The target was a protein from Planctomycetota annotated as containing a co-chaperone DjlA N-terminal domain, and the sequence used may represent only one domain of it. The site combined helical surfaces with several loops, including the N-terminal segment, and mixed numerous acidic residues with aromatic and aliphatic ones. The binder was a nanobody. All structures and changes in binding described here were computed, and none was measured.

Target sequence: MADFPEPADERGDSAESCSDVPDGAAVFPLIPDELGIHPLLLAVIHAVVFFDGSDVEVINDAAANEALNYFATYLQRLRGPDLMRIREDMDCLIAFGKQEGWPKEEMQFLQGFLKEFGVGQGKVQQDVL

Starting nanobody sequence: QVQLVETGGGLVQPGGSLRLSCAASGFRMRLRIMGWARQVPGKGLEWVSYIGIDGETYYQDSVKGRFTISRDNAKSTVYLQMNSLKPEDTAVYYCATRKVFGPEKDRPISWGQGTQVTVSS

Structure prediction before any mutation:
């Protein structure tokens, strides 16, 4: 039977950290501090998921476009050692997600994240939106 | 509020083609899985096709090679191109969506109202 891909229900709920997610909001899972992933990278990933994945009753569509365009603008400034650190941390996050059995679609999001925002490509990509 | 409106259904002869469109509103499509299901007369609802956020597709075996799903996030639209239609494809076709991220309780499948496809000589 053909089904929508289903994420592992337990992981979504077990990210738990006492957060009370408003109806219609999209959230990225809480990541353990032990992984040593750059906290600003995690903050930006969470923000992108929130702005791009939430219902329009939660995040106005035009406001989301504006925010995401600024994220792309600033992320595209990553160069040299900063870019290397971010790529390494993304690889670590992707490996963690595989180990935890995260749904295919969440993994696809992470694997395409830097490219979607034009990071490290040497020229400004068209609007991510 | 999530809304999905299907259009493009109709009566077509065996071997013909139809293109279904699904206009989405009330959500941003980029972080949504989109899909099509159908209700065949006298049978239950069955999945036909779905497309992920990176464009990867899935098709039920009976429609592979004949149907093509696509999405245009900028137009908030999903399409189902149906070629080489058979009487067995007669059904009400529903567009569907699901969020990729969030607690499971907040990621239900949302459905459109459906469009009738009838394949008959």
């Amino acid at each position: 039977m053909a089904d929508f891909p289903e994420p592992a229900d337990e992981r979504g709920d077990s990210a738990e950290s006492c957060s009370d997610v408003p109806d219609g909001a999209a959230v990225f899972p809480l990541i353990p501090d032990e992984l040593g992933i750059h906290p600003l990278l995690l903050a930006v990933i969470h923000a992108v998921v929130f702005f791009d994945g939430s219902d329009v009753e939660v995040i106005n569509d035009a406001a989301a476009n504006e925010a995401l365009n600024y994220f792309a603008t600033y992320l595209q400034r990553l160069r040299g050692p900063d870019l290397m650190r971010i790529r390494e941390d993304m690889d670590c996050l992707i490996a963690f997600g595989k180990q935890e059995g995260w749904p295919k679609e969440e993994m696809q999001f992470l694997q395409g994240f830097l490219k979607e925002f034009g990071v490290g490509q040497g020229k400004v990509q068209q609007d991510v939106l | 509020q999530v809304q999905l409106v299907e259009t493009g259904g109709g009566l077509v002869q065996p071997g013909g083609s139809l293109r279904l469109s699904c206009a989405a509103s009330g959500f941003r499509m980029r972080l949504r899985i989109m899909g099509w299901a159908r209700q065949v007369p006298g049978k239950g609802l069955e999945w036909v096709s779905y497309i992920g956020i990176d464009g990867e597709t899935y098709y039920q075996d009976s429609v592979k090679g004949r149907f093509t799903i696509s999405r245009d996030n900028a137009k908030s639209t999903v399409y189902l191109q149906m070629n080489s239609l058979k009487p067995e494809d007669t059904a009400v076709y529903y567009c569907a969506t699901r969020k990729v991220f969030g607690p499971e309780k907040d990621r239900p499948i949302s459905w459109g109202q459906g469009t009738q496809v009838t394949v008959s000589s």

Residues were numbered sequentially along each chain, without an antibody numbering scheme. Each step made substitutions in the incumbent, the best nanobody up to that point, which was initially the starting design.

In step 1, the Y58L+F101T variant was predicted to associate far less readily than the incumbent. Binder Phe101, in CDR3, had lain against target Phe28, Val49, Glu106 and Phe109, whereas binder Tyr58, in CDR2, had only grazed target Ala2. The variant could not be placed reliably on the target. Threonine is smaller and more polar than phenylalanine, so poor filling of this largely hydrophobic patch was the likelier cause, although the substitutions were not separated.

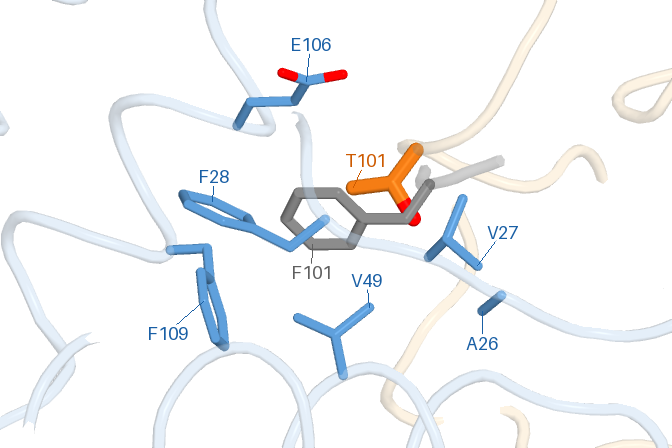
F101T overlaid on the earlier pose, with the old side chain in gray, the new one in orange and target residues, including Phe28, Val49 and Phe109, in blue. The close-ups each come from a single predicted structure, whose polar contacts are dashed; the discussion ignores those that don't recur across predictions.

For R30S+G35L, in step 2, the model expected binding to hold, and the incumbent was retained. In CDR1, binder Arg30 had formed salt bridges with target Asp52 and Glu116, while the shorter Ser30 made a hydrogen bond to Glu116. Binder Leu35 packed against target Phe4, which glycine had scarcely reached. The pose shifted, and binder Arg28 lost its packing against target Asp52 but gained a salt bridge with Glu116. These new contacts may have offset the lost ones.

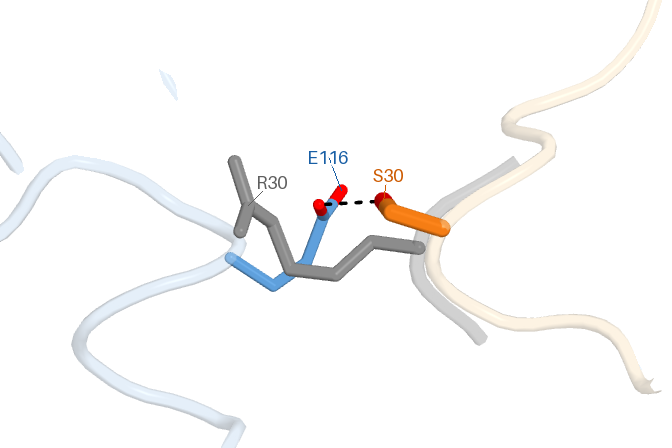
R30S beside target Glu116, with the old binder overlaid on the new pose.

Step 3 introduced R30H+Y58F+A96L+R98F, and predicted engagement with the target faded sharply. No dependable bound arrangement emerged. Histidine, mostly neutral, would be a poor replacement for binder Arg30 between two carboxylates. In CDR3, binder Ala96 and Arg98 had both contacted target Phe4, and a larger leucine and a rigid aromatic ring might have crowded it. The loss could not be assigned to any one substitution.

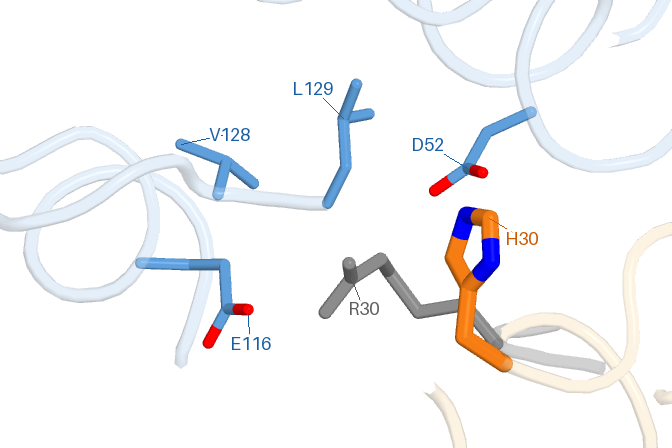
R30H overlaid on the earlier pose, with target Asp52, Glu116, Val128 and Leu129.

Per the model, binding after R32H+D54P, in step 4, moved downward relative to the incumbent. Binder Arg32, in CDR1, had paired with target Asp55, but His32 made no lasting contact. In CDR2, binder Pro54 still rested against target Gln108 but lacked the hydrogen bond made by aspartate. Backbone hydrogen bonds from binder Gly26 to target Val56 and from binder Gly102 to target Val27 also disappeared. Proline may have constrained CDR2 unfavorably, although the contacts did not establish which change mattered.

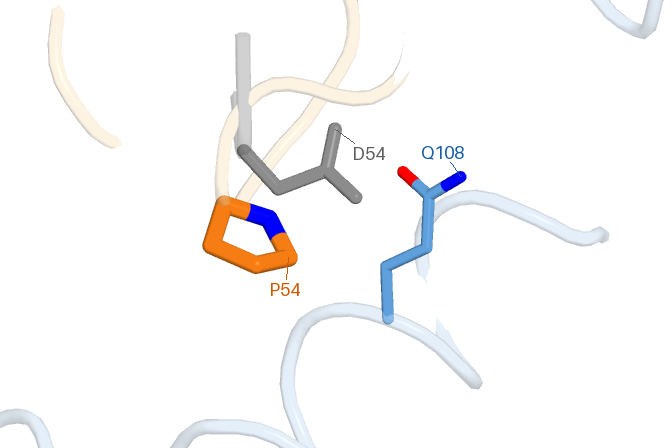
D54P beside target Gln108.

In step 5, the Y50Q+F101A+P103A+D106T variant was computed to associate much less readily than the incumbent. Binder Tyr50, in CDR2, had covered target Asp3 and Phe4, binder Pro103 had made only glancing contacts, and binder Asp106 had sat near the like charge of target Asp23. Any relief of that repulsion was insufficient, and the variant had no well-defined pose. Truncating binder Phe101 to alanine plausibly vacated the hydrophobic patch, in keeping with step 1.

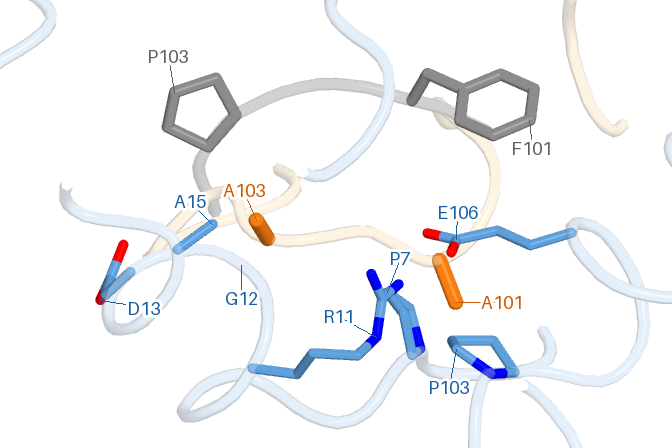
F101A+P103A overlaid on the earlier pose, with target residues including Asp13, Pro103 and Glu106.

For D54N+K105R, in step 6, the model expected binding to rise, and this variant became the incumbent. Binder Asn54 stayed against target Gln108 and now hydrogen-bonded to its backbone. Asparagine can donate to a carbonyl and carries no negative charge, which may have suited this acidic target. In CDR3, binder Lys105 had brushed target Val21, and Arg105 had no persistent partner, so the contacts pointed toward position 54 without isolating it. Binder Asp106 gained a hydrogen bond to the backbone of target Gly24. The salt bridge of binder Arg32 and the backbone bonds of binder Gly26 and Gly102 were lost here too, suggesting that their loss alone did not explain step 4.

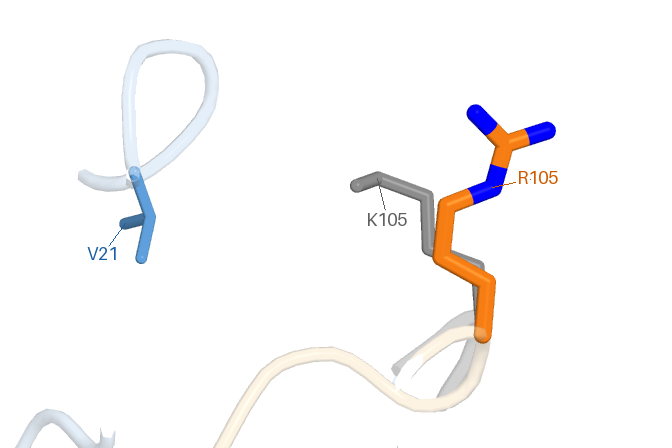
K105R near target Val21.

Step 7 applied I33M+V100A+F101L+G102M, and modelled engagement weakened greatly. Binder Ile33, in CDR1, had contacted target Phe4 and Glu105, and binder Val100 had lain along target Glu105 and Glu106. With three consecutive CDR3 residues replaced, the variant's position became uncertain. Reduced packing at binder positions 100 and 101, or a bulky methionine in place of glycine beside target Ala25 to Val27, could each have contributed.

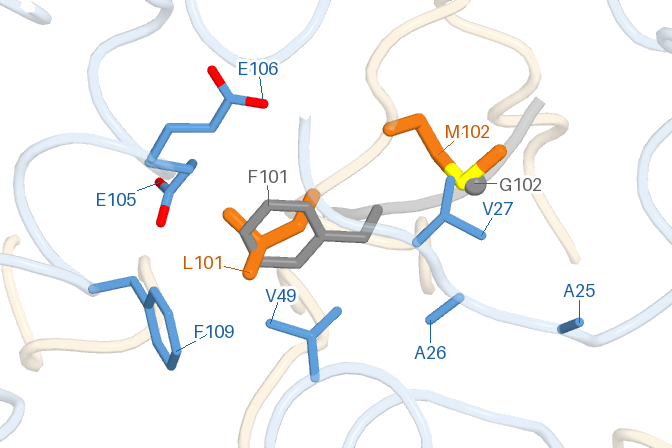
F101L+G102M with target residues including Val27, Val49, Glu106 and Phe109.

Computed binding after Y58E+G102S, in step 8, showed no clear movement either way, and neither substitution was retained. Binder Glu58 just reached target Lys104, where tyrosine had made no stable contact, and binder Ser102 touched target Val27 as lightly as glycine had. Binder Gly26 and Arg32 recovered their bonds to the target, while binder Asn54 and Lys99 lost hydrogen bonds to its backbone. The gains and losses appeared to cancel.

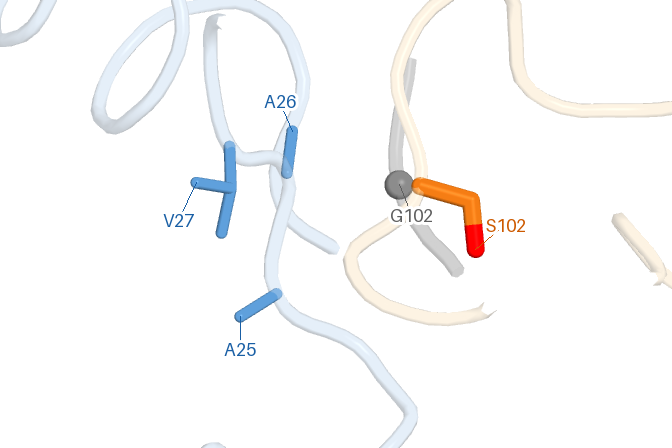
G102S beside target Ala25, Ala26 and Val27.

In step 9, the Y50N+Y58E variant was predicted to associate about as readily as the incumbent, which stayed in place. Binder Asn50 packed against target Phe4 and Pro5 as tyrosine had, suggesting that a ring was unnecessary there. Binder Glu58 formed a new salt bridge with target Lys104. This brought no evident net benefit, perhaps because surface ion pairs often repay little more than the cost of displacing water.

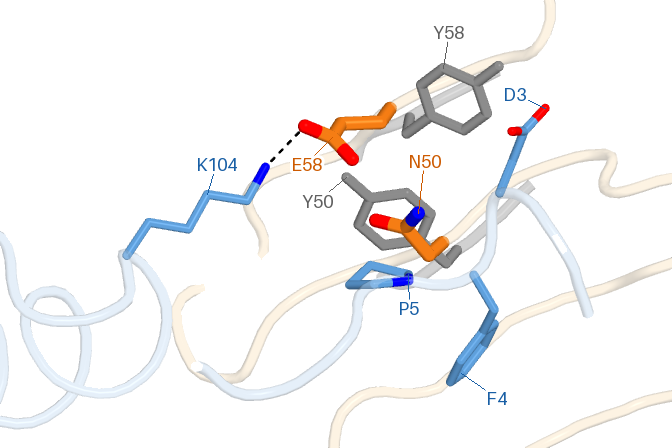
Y50N+Y58E with target Asp3, Phe4, Pro5 and Lys104.

Step 10 tested R30E+G52T, and predicted engagement dropped steeply. No trustworthy pose was obtained. Glutamate reversed the charge of binder Arg30 between target Asp52 and Glu116, probably turning attraction into repulsion, which the neutral serine of step 2 would not have done. However, binder Gly52, in CDR2, had lain close to target Gln108, and a branched threonine there might also have disturbed the loop.

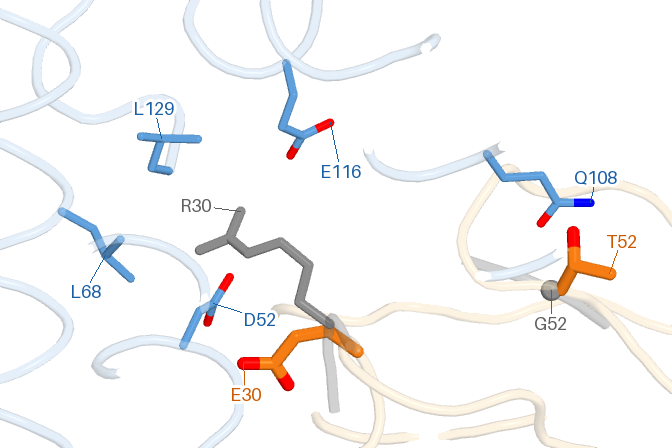
R30E+G52T overlaid on the earlier pose, with target residues including Asp52, Gln108 and Glu116.

For R28Y+R30D+I53K+F101L, in step 11, the model expected binding to fall by a wide margin. Binder Arg28, in CDR1, had formed salt bridges with target Asp52 and Asp61 and a hydrogen bond to Asn65, while binder Ile53, in CDR2, had rested on target Gln108 and Phe109. The variant could not be positioned with confidence. It removed two arginines from an acidic patch, added a carboxylate there and altered two hydrophobic contacts with target Phe109, so several penalties were probably combined.

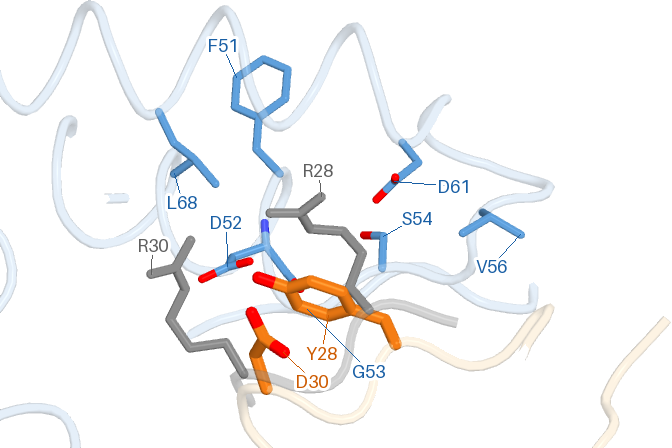
R28Y+R30D overlaid on the earlier pose, with target residues including Asp52, Asp61 and Leu68.

In step 12, the R30I+F101L variant's modelled engagement diminished severely, and its pose was unresolved. Isoleucine could not reproduce the salt bridges of binder Arg30. Leucine kept binder position 101 hydrophobic but lacked the broad, flat ring that had met target Phe28 and Phe109. Since the loss of Arg30 had been tolerated in step 2, suspicion fell on F101L, although the isoleucine could not hydrogen-bond as serine had and remained a possible cause.

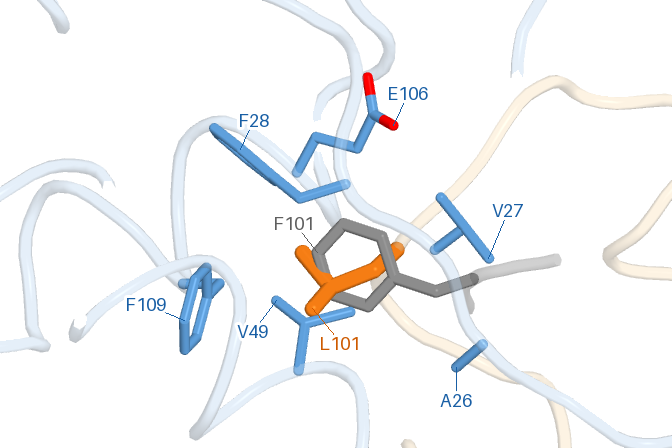
F101L with target residues including Phe28, Val49, Glu106 and Phe109.

Per the model, binding after Y50N+Y58E+G102S+P108K, in step 13, moved upward, and all four substitutions were carried forward. Binder Asn50 remained against target Phe4, and binder Ser102 still grazed target Val27. Binder Glu58 paired with target Lys104 despite lying near target Asp3. In CDR3, binder Lys108 lightly touched target Asp23, where proline had made no regular contact. The pose shifted: binder Leu45, in the framework, met target Pro5, and binder Gly26 and Arg32 regained their bonds, while binder Arg28, Asn54 and Lys99 lost hydrogen bonds to the target backbone.

Only P108K had not appeared in the neutral steps 8 and 9, and it may have helped by adding positive charge or freeing the CDR3 backbone. The other three substitutions had never been tested all together, however, so the gain belonged to the set.

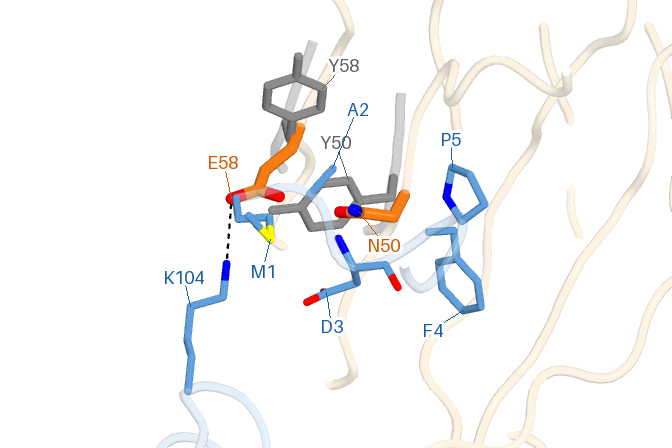
Y50N+Y58E with target residues including Asp3, Phe4, Pro5 and Lys104.

In step 14, the I53M+R98Q+V100R+E104H variant was predicted to associate far less readily than the new incumbent. Binder Met53 preserved the contacts of isoleucine, and binder Arg100 kept those of valine while adding a hydrogen bond to the backbone of target Glu105. Binder His104 bonded to target Asp23, whereas glutamate had only skimmed target Cys18 and Ser19. By contrast, binder Gln98 lost both the packing against target Phe4 and the salt bridge to target Glu105 that arginine had provided. Binder Leu45 and Arg105 also lost packing contacts. These losses probably outweighed the new hydrogen bonds, although R98Q was not tested alone.

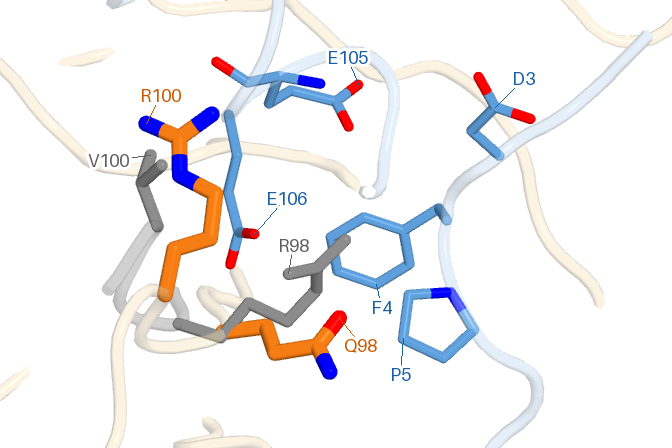
R98Q+V100R with target residues including Phe4, Glu105 and Glu106.

For G26S+G35P+E104G+R105K, in step 15, the model expected a large fall in binding. In the incumbent, binder Arg105 had lain against target Trp102 and Pro103 and formed a salt bridge with target Glu106. Binder Lys105 instead contacted target Glu16, which binder Gly104 also grazed. Binder Ser26 kept the backbone bond to target Val56. Binder Pro35 lost glycine's light contact with target Phe4, and binder Ile33 and Asn50 ceased to pack on that ring, although binder Ala37 now did. Distortion of the strand by proline and rearrangement of CDR3 were both plausible causes.

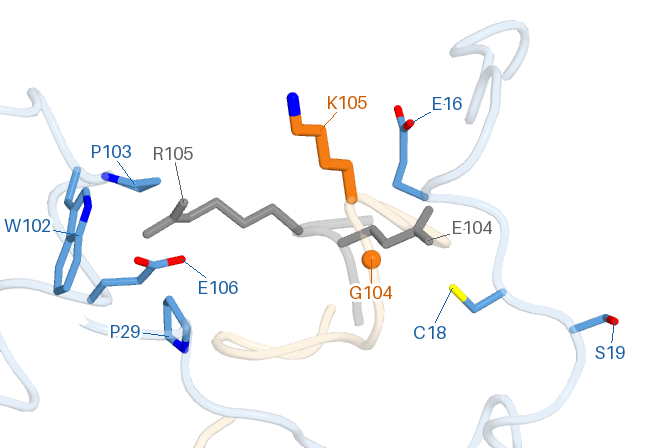
E104G+R105K with target residues including Glu16, Trp102, Pro103 and Glu106.

The best design overall came from step 13 and carried Y50N+D54N+Y58E+G102S+K105R+P108K. It was predicted to bind far better than the starting nanobody, and its interface was modelled with confidence.

Final nanobody sequence: QVQLVETGGGLVQPGGSLRLSCAASGFRMRLRIMGWARQVPGKGLEWVSNIGINGETEYQDSVKGRFTISRDNAKSTVYLQMNSLKPEDTAVYYCATRKVFSPERDRKISWGQGTQVTVSS

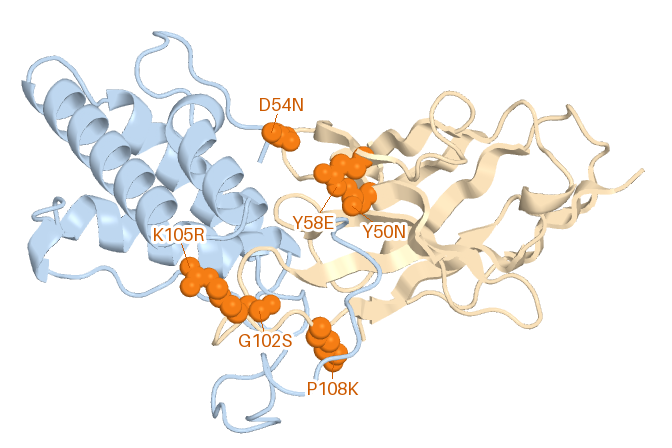
The whole final complex, with the target in pale blue, the binder in pale orange and side chains that differ from the start as orange spheres.

Taken together, the predictions favored a binder with hydrophobic contacts flanked by positive charge, although every step changed several residues and each assignment is therefore an inference. The most consistent preference was for phenylalanine at binder position 101, against target Phe28, Val49 and Phe109, with binder Leu31 and Ile53 also covering Phe109. A second cluster, comprising binder Ile33, Trp47, Ala96, Arg98 and Ile109, enclosed target Phe4. Arginines suited the acidic surfaces: binder Arg28 and Arg30 faced target Asp52, Asp61 and Glu116, while binder Arg98 and Arg105 paired with target Glu105 and Glu106.

Within their respective combinations, the predictions also favored a neutral amide at binder position 54 and lysine at 108, and they accommodated asparagine at 50, glutamate at 58 and serine at 30 or 102. They disfavored variants that placed a smaller or nonaromatic residue at binder position 101, an acid at 30 or proline at 35 or 54, and those that removed arginine from 28 or 98, or from 105 once it had engaged the target.